# Designing a minibinder against a Streptomyces hydrolase domain

An exposed β-strand edge poses two chemical problems at once: its backbone needs hydrogen-bond partners in the right geometry, and the greasy side chains around it need cover from water. This site, on a dienelactone hydrolase domain-containing protein from Streptomyces, offers such an edge beside a helix and several loops.

Target sequence: MAFLGLSMGGHIAVRAATELSFELAAVFYPGWLLNSGFPLVGPVPPLETSERIAAGGAFVLGFRGELDHIIPAEEWQQAEQHLAKAEVPHELVSYPGARHGFACADRPEDYDPQAGADAWRRVYAALASHL

Starting binder: GKKIFILEADDGEDEDESFEEMQRRYQRIFKKVMKRLRKIKKEKVDRVYFFEVDNDNEGLYPQ

Predicted complex (target, then binder):
């Protein structure tokens, strides 16, 4: 089973991967993955327990825009470090010039069709490889 | 079978919502999502599930 999550759906997908087994968790602009001591869902930020994702067996594919104010570059780097330390197979991608919601065509001020198309191509490839 | 669960949900970047209100909203949505996922994982069909969260009702609505 794959979980594809966008925005808050991306945060929920990572959280769900700490509790259920998936072949793939593909997440677009997932905020608050490591907002330490201040969890949005559950008792701790979801990547604080990345070993639970490894136990569940998911490949984590993540996308953020470099202009995304919800997801600081430092937090994205720490997210990769937590996944790597827990031995979660993963790929985290950052898109120069992309904002929060860059894949959402309904938000023309945020929409980045090139970043969105690249992210979806990667999702389709990951679905073929892991599902 | 093979299943794809797609969830689109706004982050609640509403300046009028406190962080505690956002936490409670996220927790309610997460519980609903997990309940649905546990049912879906028991199904023996290949299916794509696409849901959007309605911020007014906090329900999961098929798209």
């Amino acid at each position: 089973m794959a979980f594809l999550g966008l925005s808050m759906g991306g945060h929920i997908a990572v959280r769900a991967a700490t509790e259920l087994s998936f072949e793939l968790a593909a997440v677009f602009y997932p905020g608050w993955l490591l907002n330490s001591g201040f969890p949005l869902v559950g008792p701790v930020p979801p990547l604080e327990t990345s070993e639970r994702i490894a136990a569940g067996g998911a490949f984590v594919l993540g996308f953020r825009g470099e202009l995304d104010h919800i997801i600081p570059a430092e937090e994205w780097q720490q997210a990769e470090q937590h996944l790597a330390k827990a031995e979660v197979p993963h790929e985290l991608v950052s898109y120069p010039g992309a904002r929060h919601g860059f894949a959402c065509a309904d938000r023309p001020e945020d929409y980045d069709p090139q970043a969105g198309a690249d992210a979806w191509r990667r999702v389709y490839a990951a679905l073929a490889s892991h599902l | 079978g093979k299943k794809i669960f797609i969830l689109e949900a706004d982050d609640g970047e509403d300046e009028d919502e406190s962080f505690e209100e956002m936490q409670r909203r996220y927790q309610r949505i997460f519980k609903k999502v997990m309940k649905r996922l546990r049912k879906i994982k028991k199904e023996k069909v290949d299916r794509v599930y696409f849901f959007e969260v309605d911020n007014d009702n906090e329900g999961l609505y098929p798209q």

The 63-residue binder pairs its first strand with the target's edge and lays a helix over the neighbouring surface. All structures and binding outcomes here are computed, and none is measured. Each design adds mutations to the parent, the best binder so far.

## Design 1: M22Q/K41R

M22Q/K41R comes out level with the parent in the prediction. In the binder's helix, M22 rests against target L40, whereas glutamine only grazes target P39. R41 keeps lysine's contacts with target M1 and L20 but loses its hydrogen bond to the backbone of target S21. These interactions appear dispensable, and the parent stays.

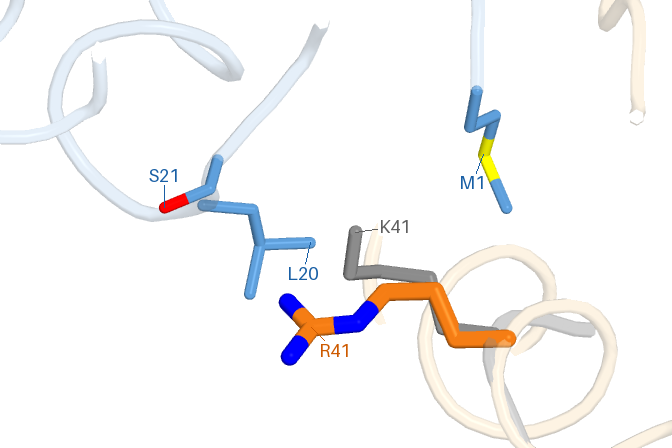
Binder mutation K41R near target M1, L20 and S21, with the old side chain gray, the new one orange and target residues blue. These views use one predicted model apiece and draw its polar contacts as dashes; a bond that most other predictions lack is treated as absent in the text.

## Design 2: K3F/L37W

With K3F/L37W, the prediction puts the binder far behind, and the pair is dropped. Binder F3 keeps lysine's contact with target M1 and its backbone pairing with target A2. In the helix, W37 meets the same hydrophobic cluster as leucine: target M1, F3, L20 and F22. Nearby, binder I40 loses target M1, and binder K41 loses its hydrogen bond. The bulky indole may push this end of the helix away, although K3F could also contribute.

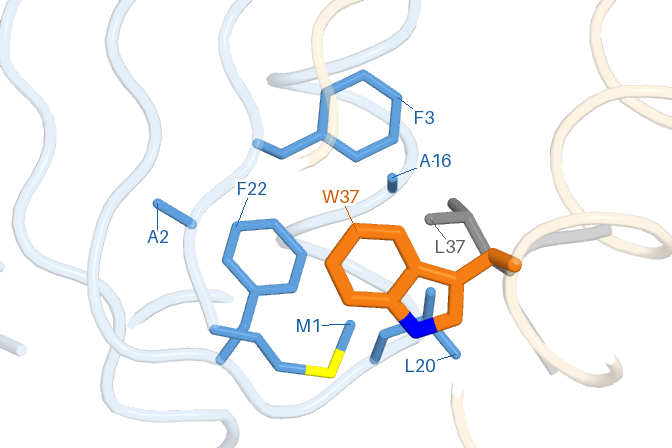
L37W among target M1, F3, L20 and F22.

## Design 3: F30W/R38M

F30W/R38M ties with the parent in the prediction. Binder F30 covers target R15, A16 and V41, and tryptophan extends that reach to target I12 and E19. Meanwhile, M38 retains little of arginine's contact with target L20, and binder M34 loses target A16. There seems to be room for a larger ring, but the pair brings no net benefit and is not kept.

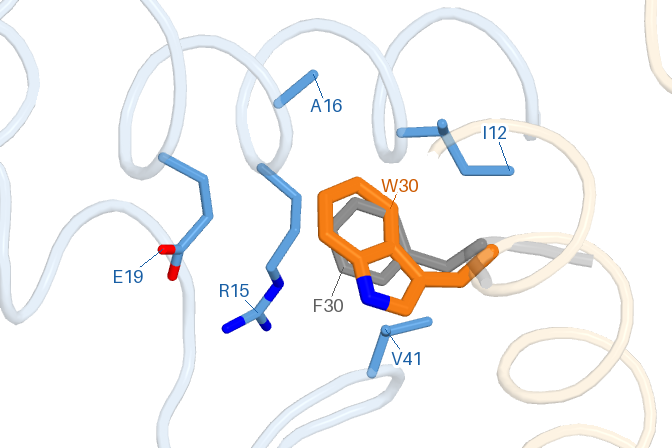
F30W beside target I12, R15, A16, E19 and V41.

## Design 4: F19P/R36L

F19P/R36L comes out ahead in the prediction. Binder F19 touches target F38 and L40, while proline retains only the first. Neither arginine nor leaf-shaped leucine at position 36 makes steady contact with the target, and binder Y26 and I29 lose contacts, so the interface does not explain the gain. Proline often suits the start of a helix, and leucine favors helices, so the binder's own fold may benefit. Both mutations enter the parent.

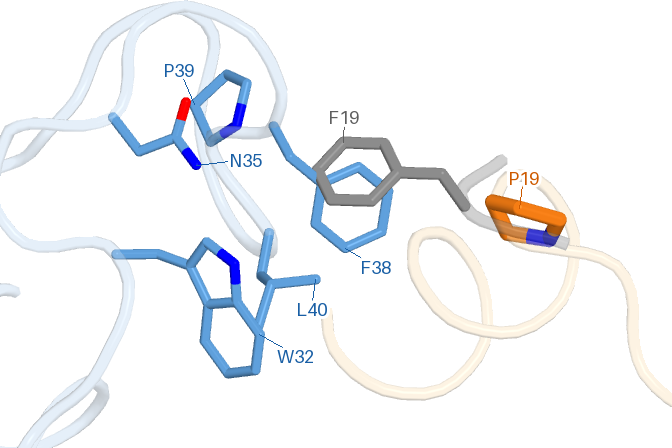
F19P near target F38, P39 and L40.

## Design 5: L7H/D11E

The prediction places L7H/D11E behind the parent, which stands. On the binder's strand, H7 preserves leucine's backbone pairing and its contacts with target F3, G9 and I12. In the following loop, E11 keeps aspartate's hydrogen bonds to target H100 and the backbone of target M8. Since the partners change little, the cost may lie in putting a polar imidazole into a nonpolar space, though the longer acid cannot be excluded.

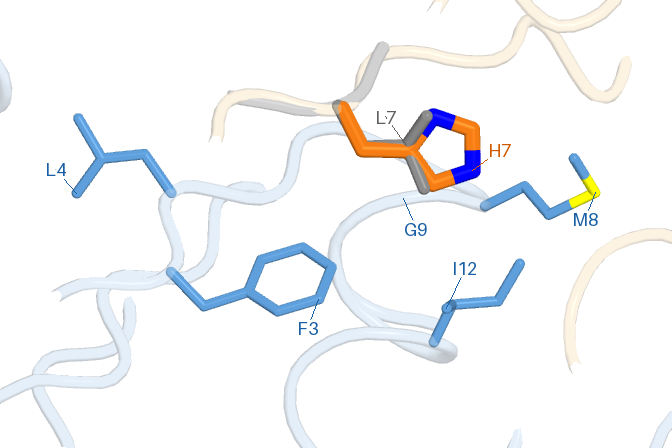
L7H beside target F3, G9 and I12.

## Design 6: D11Y/Q23A

D11Y/Q23A comes out neither ahead nor behind in the prediction. Binder Y11 gives up aspartate's hydrogen bonds, lies against target M8, W32 and H100, and bonds to the backbone of target G31. In the helix, A23 touches target P39 but loses glutamine's hydrogen bond to that residue's backbone and its contacts with target F38 and L40. A gain and a loss may cancel, or both mutations may be neutral. The parent is unchanged.

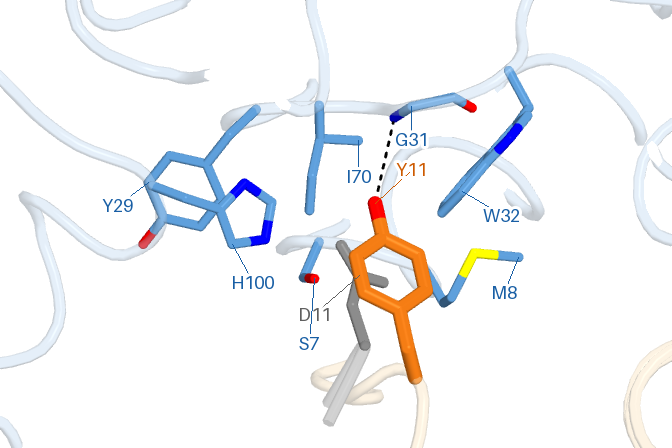
D11Y near target M8, G31, W32 and H100.

## Design 7: K3D/Q23E

K3D/Q23E falls behind in the prediction and is discarded. Binder D3 still pairs with target A2 and touches target M1, but aspartate generally suits β-strands poorly. E23 lacks the amide that lets glutamine donate a hydrogen bond to the backbone of target P39, and it only brushes the loop. Because the design containing Q23A tolerates losing that bond, the added negative charge or a less stable strand is a likelier cause.

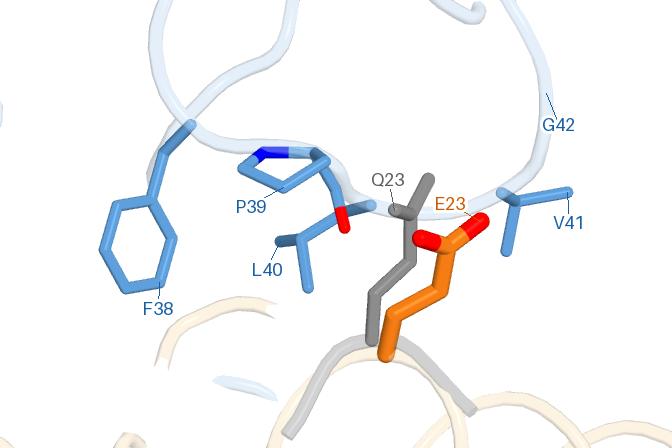
Q23E beside the target loop from F38 to G42.

## Design 8: L7F/D10T

The parent also stays after L7F/D10T, which comes out behind in the prediction. Binder F7 meets target F3, G9 and I12 as leucine does, but its rigid ring may fit less well. Threonine removes the salt bridge from binder D10 to target R107, and binder Q23 loses its hydrogen bond. Either mutation could be responsible. Together with L7H, the result suggests that position 7 may be selective about shape.

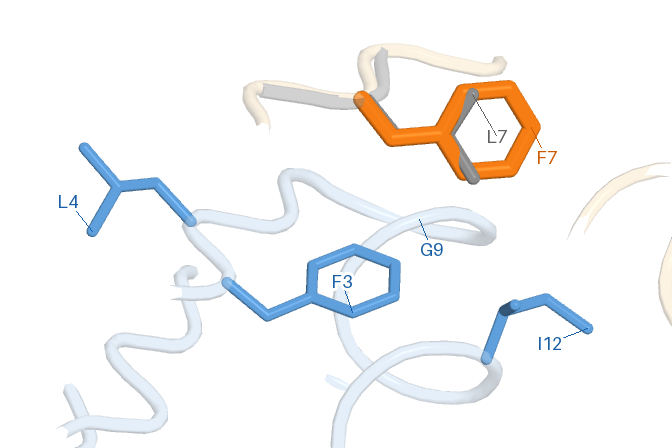
L7F among target F3, L4, G9 and I12.

## Design 9: I4T/E8K

For I4T/E8K, the predicted result is a draw. Binder I4 reaches target L4, L127 and L131, whereas the smaller threonine reaches only target L4. Binder E8 has little contact, but lysine forms a salt bridge with target D106. The new charge pair might offset the lost hydrophobic cover. Neither mutation is carried forward.

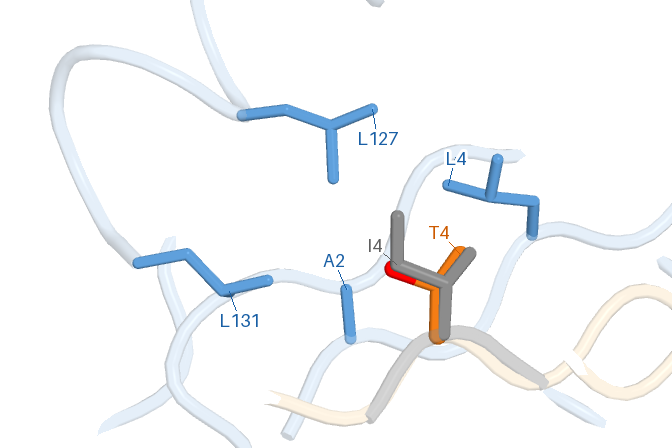
I4T near target L4, L127 and L131.

## Design 10: K3D/M34V

K3D/M34V leaves the binder behind its parent in the prediction and is set aside. Aspartate again preserves the strand pairing. In the binder's helix, M34 stretches across target A16, E19 and L20, while the short, branched valine scarcely reaches target L20. That loss is a plausible cost, but both designs containing K3D fall behind, so valine cannot be singled out.

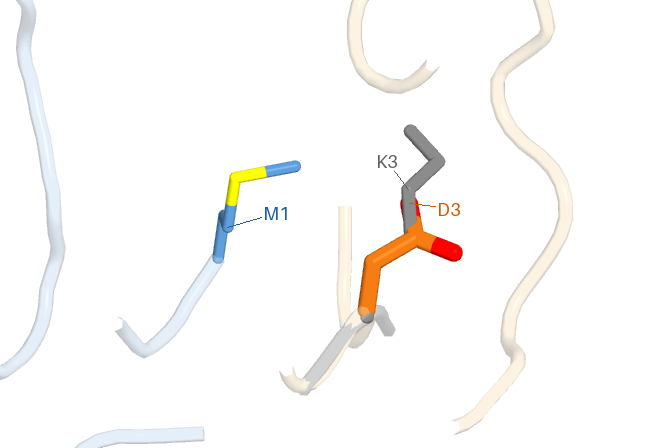
K3D next to target M1.

## Design 11: A9V/K41P

A9V/K41P comes out far behind in the prediction, so the parent remains. Binder A9 makes backbone hydrogen bonds with target L6 and M8. Valine adds contact with target G9 but loses the bond to target L6, suggesting crowding. P41 loses all of lysine's steady contacts, and binder L37 and R38 lose target M1 and L20, respectively. Proline has no backbone NH and, this late in a helix, may distort it. Both effects could contribute.

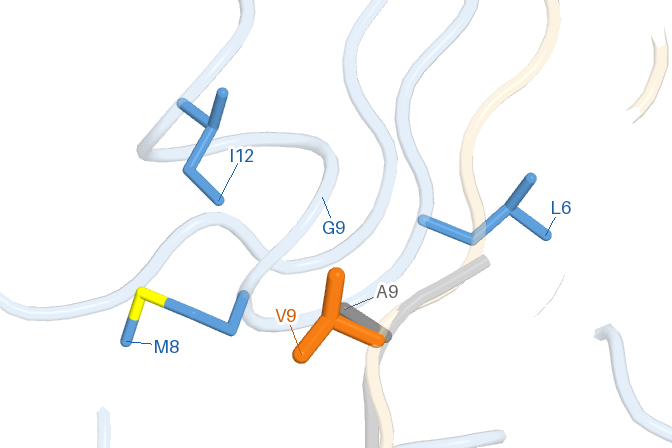
A9V beside target L6, M8, G9 and I12.

## Design 12: D11Y/Y26I

D11Y/Y26I moves ahead in the prediction. Binder Y11 replaces aspartate's polar contacts with a ring against target S7, M8 and W32 and a hydrogen bond to the backbone of target G31. In the helix, I26 touches target M8 as tyrosine does, and binder I29 and V53 now join it. The smaller side chain may let the binder close around this methionine. D11Y gives only a tie when paired with Q23A, so the credit here belongs to the combination, which becomes the parent.

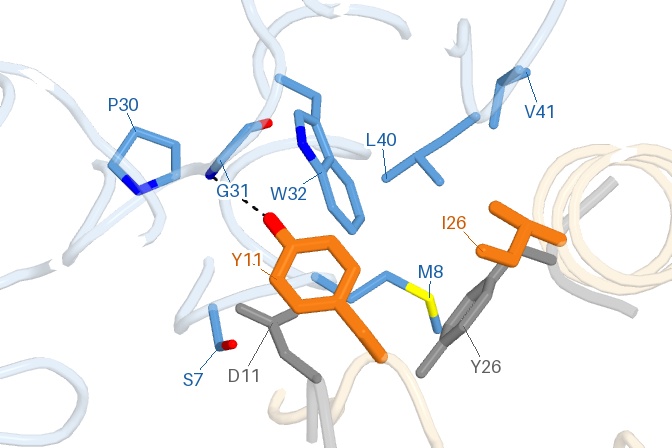
D11Y and Y26I with target S7, M8, G31, W32, L40 and V41.

## Design 13: M22F/K41R

The prediction cannot separate M22F/K41R from the parent, which is retained. Binder F22 trades methionine's contact with target F38 for target W32 and L40. R41 loses the hydrogen bond to target S21 and sits loosely by target M1, while binder R38 gains a salt bridge with target E19. As with M22Q/K41R, these positions seem permissive.

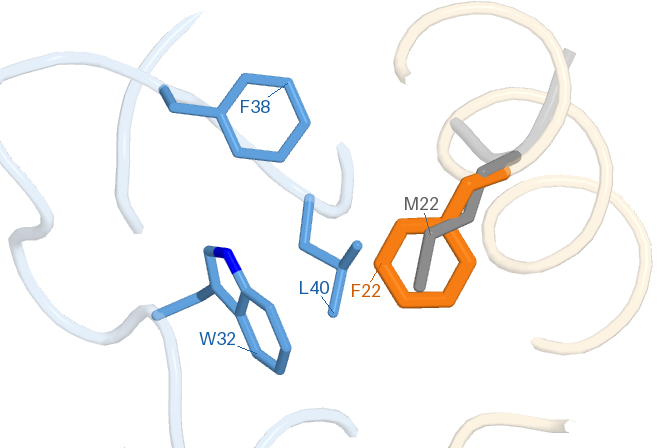
M22F near target W32, F38 and L40.

## Design 14: E8I/I26L

E8I/I26L holds even in the prediction and is not adopted. On the binder's strand, isoleucine makes less contact with target L6 than glutamate does. L26 keeps target M8 and adds target L40, while binder I29 loses target M8. Either aliphatic isomer appears adequate at position 26.

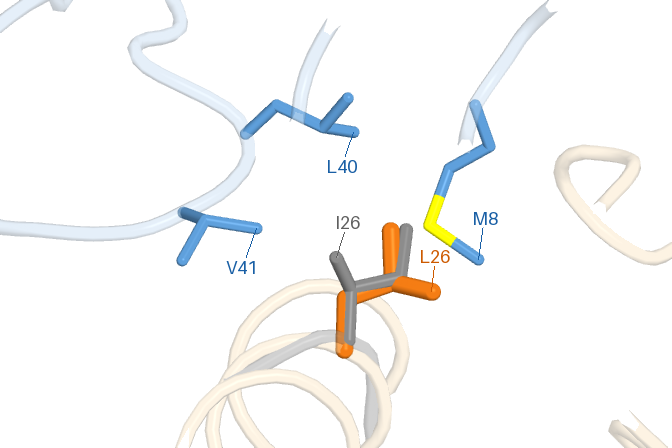
I26L beside target M8, L40 and V41.

## Design 15: F5W/M34N

F5W/M34N lands far behind in the prediction and is rejected. In the parent, binder F5 lies against target M1 and F3 while pairing with target A2 and L4, and binder M34 covers the target's helix. The mutant has no reliably modelled binding arrangement, so its contacts are unknown. An oversized ring on the strand, a short polar residue in the helix, or both may disrupt the fit.

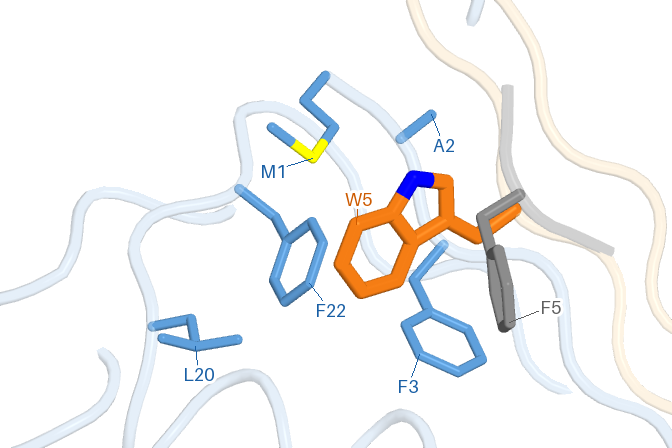
F5W with target M1, A2, F3, L20 and F22.

## Design 16: P19L/F30V

P19L/F30V comes out about equal in the prediction, leaving the parent in place. Binder L19 touches target F38 just as proline does. V30 keeps target I12 but gives up phenylalanine's contacts with target R15, A16 and V41, and binder Q27 picks up the last. Apparently neither proline at 19 nor a ring at 30 is essential.

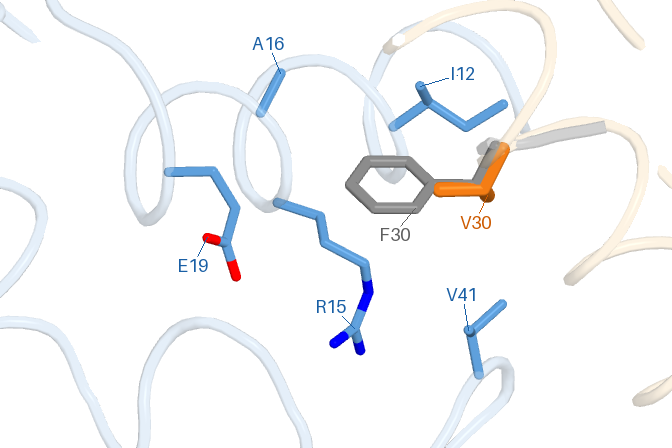
F30V near target I12, R15, A16, E19 and V41.

## Design 17: I4V/L7E

With I4V/L7E, the binder comes out far behind in the prediction, and its placement is too uncertain to assign contacts. Valine shortens the side chain facing target L4, L127 and L131. Glutamate puts a charge where binder L7 meets target F3, G9 and I12. Since the design containing I4T holds level, the cost of burying that charge is the likelier explanation. The parent stands.

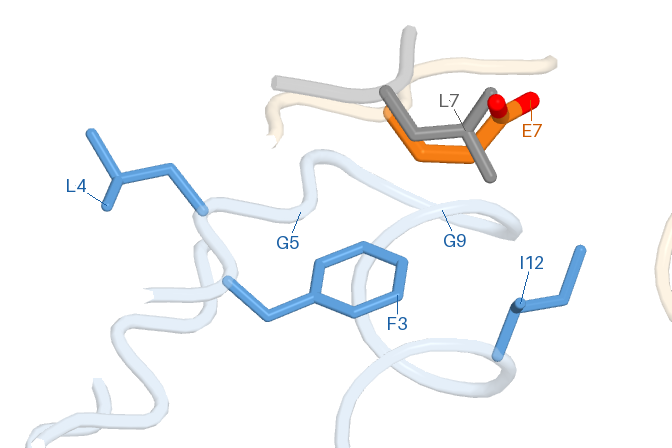
L7E with target F3, L4, G5, G9 and I12.

## The resulting binder

The best design is D11Y/F19P/Y26I/R36L, from design 12. It comes out far ahead of the starting binder in the prediction, with a confidently modelled interface.

Final sequence: GKKIFILEADYGEDEDESPEEMQRRIQRIFKKVMKLLRKIKKEKVDRVYFFEVDNDNEGLYPQ

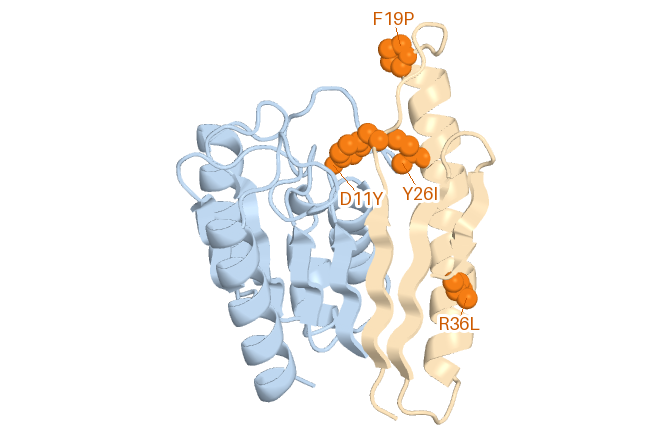
The final complex, with the target pale blue, the binder pale orange and side chains that differ from the start as orange spheres.

## What this target wants

The predictions favor a binder strand whose positions 3, 5, 7 and 9 pair with the backbone of target A2, L4, L6 and M8. They favor keeping lysine at 3, phenylalanine at 5, leucine at 7 and a small alanine at 9. Along the binder's helix, M34 and L37 supply flexible hydrophobic cover around target L20. Tyrosine at binder position 11 with isoleucine or leucine at 26 suits the surface around target M8, and binder D10 complements target R107. Binder positions 8, 19, 22 and 30 tolerate more variety.

The predictions argue against polar or ring-shaped side chains at binder position 7, aspartate at 3, tryptophan at 5 or 37, short residues at 34, valine at 9 and proline late in the helix. Because every mutation is tested with a partner, each preference remains an inference.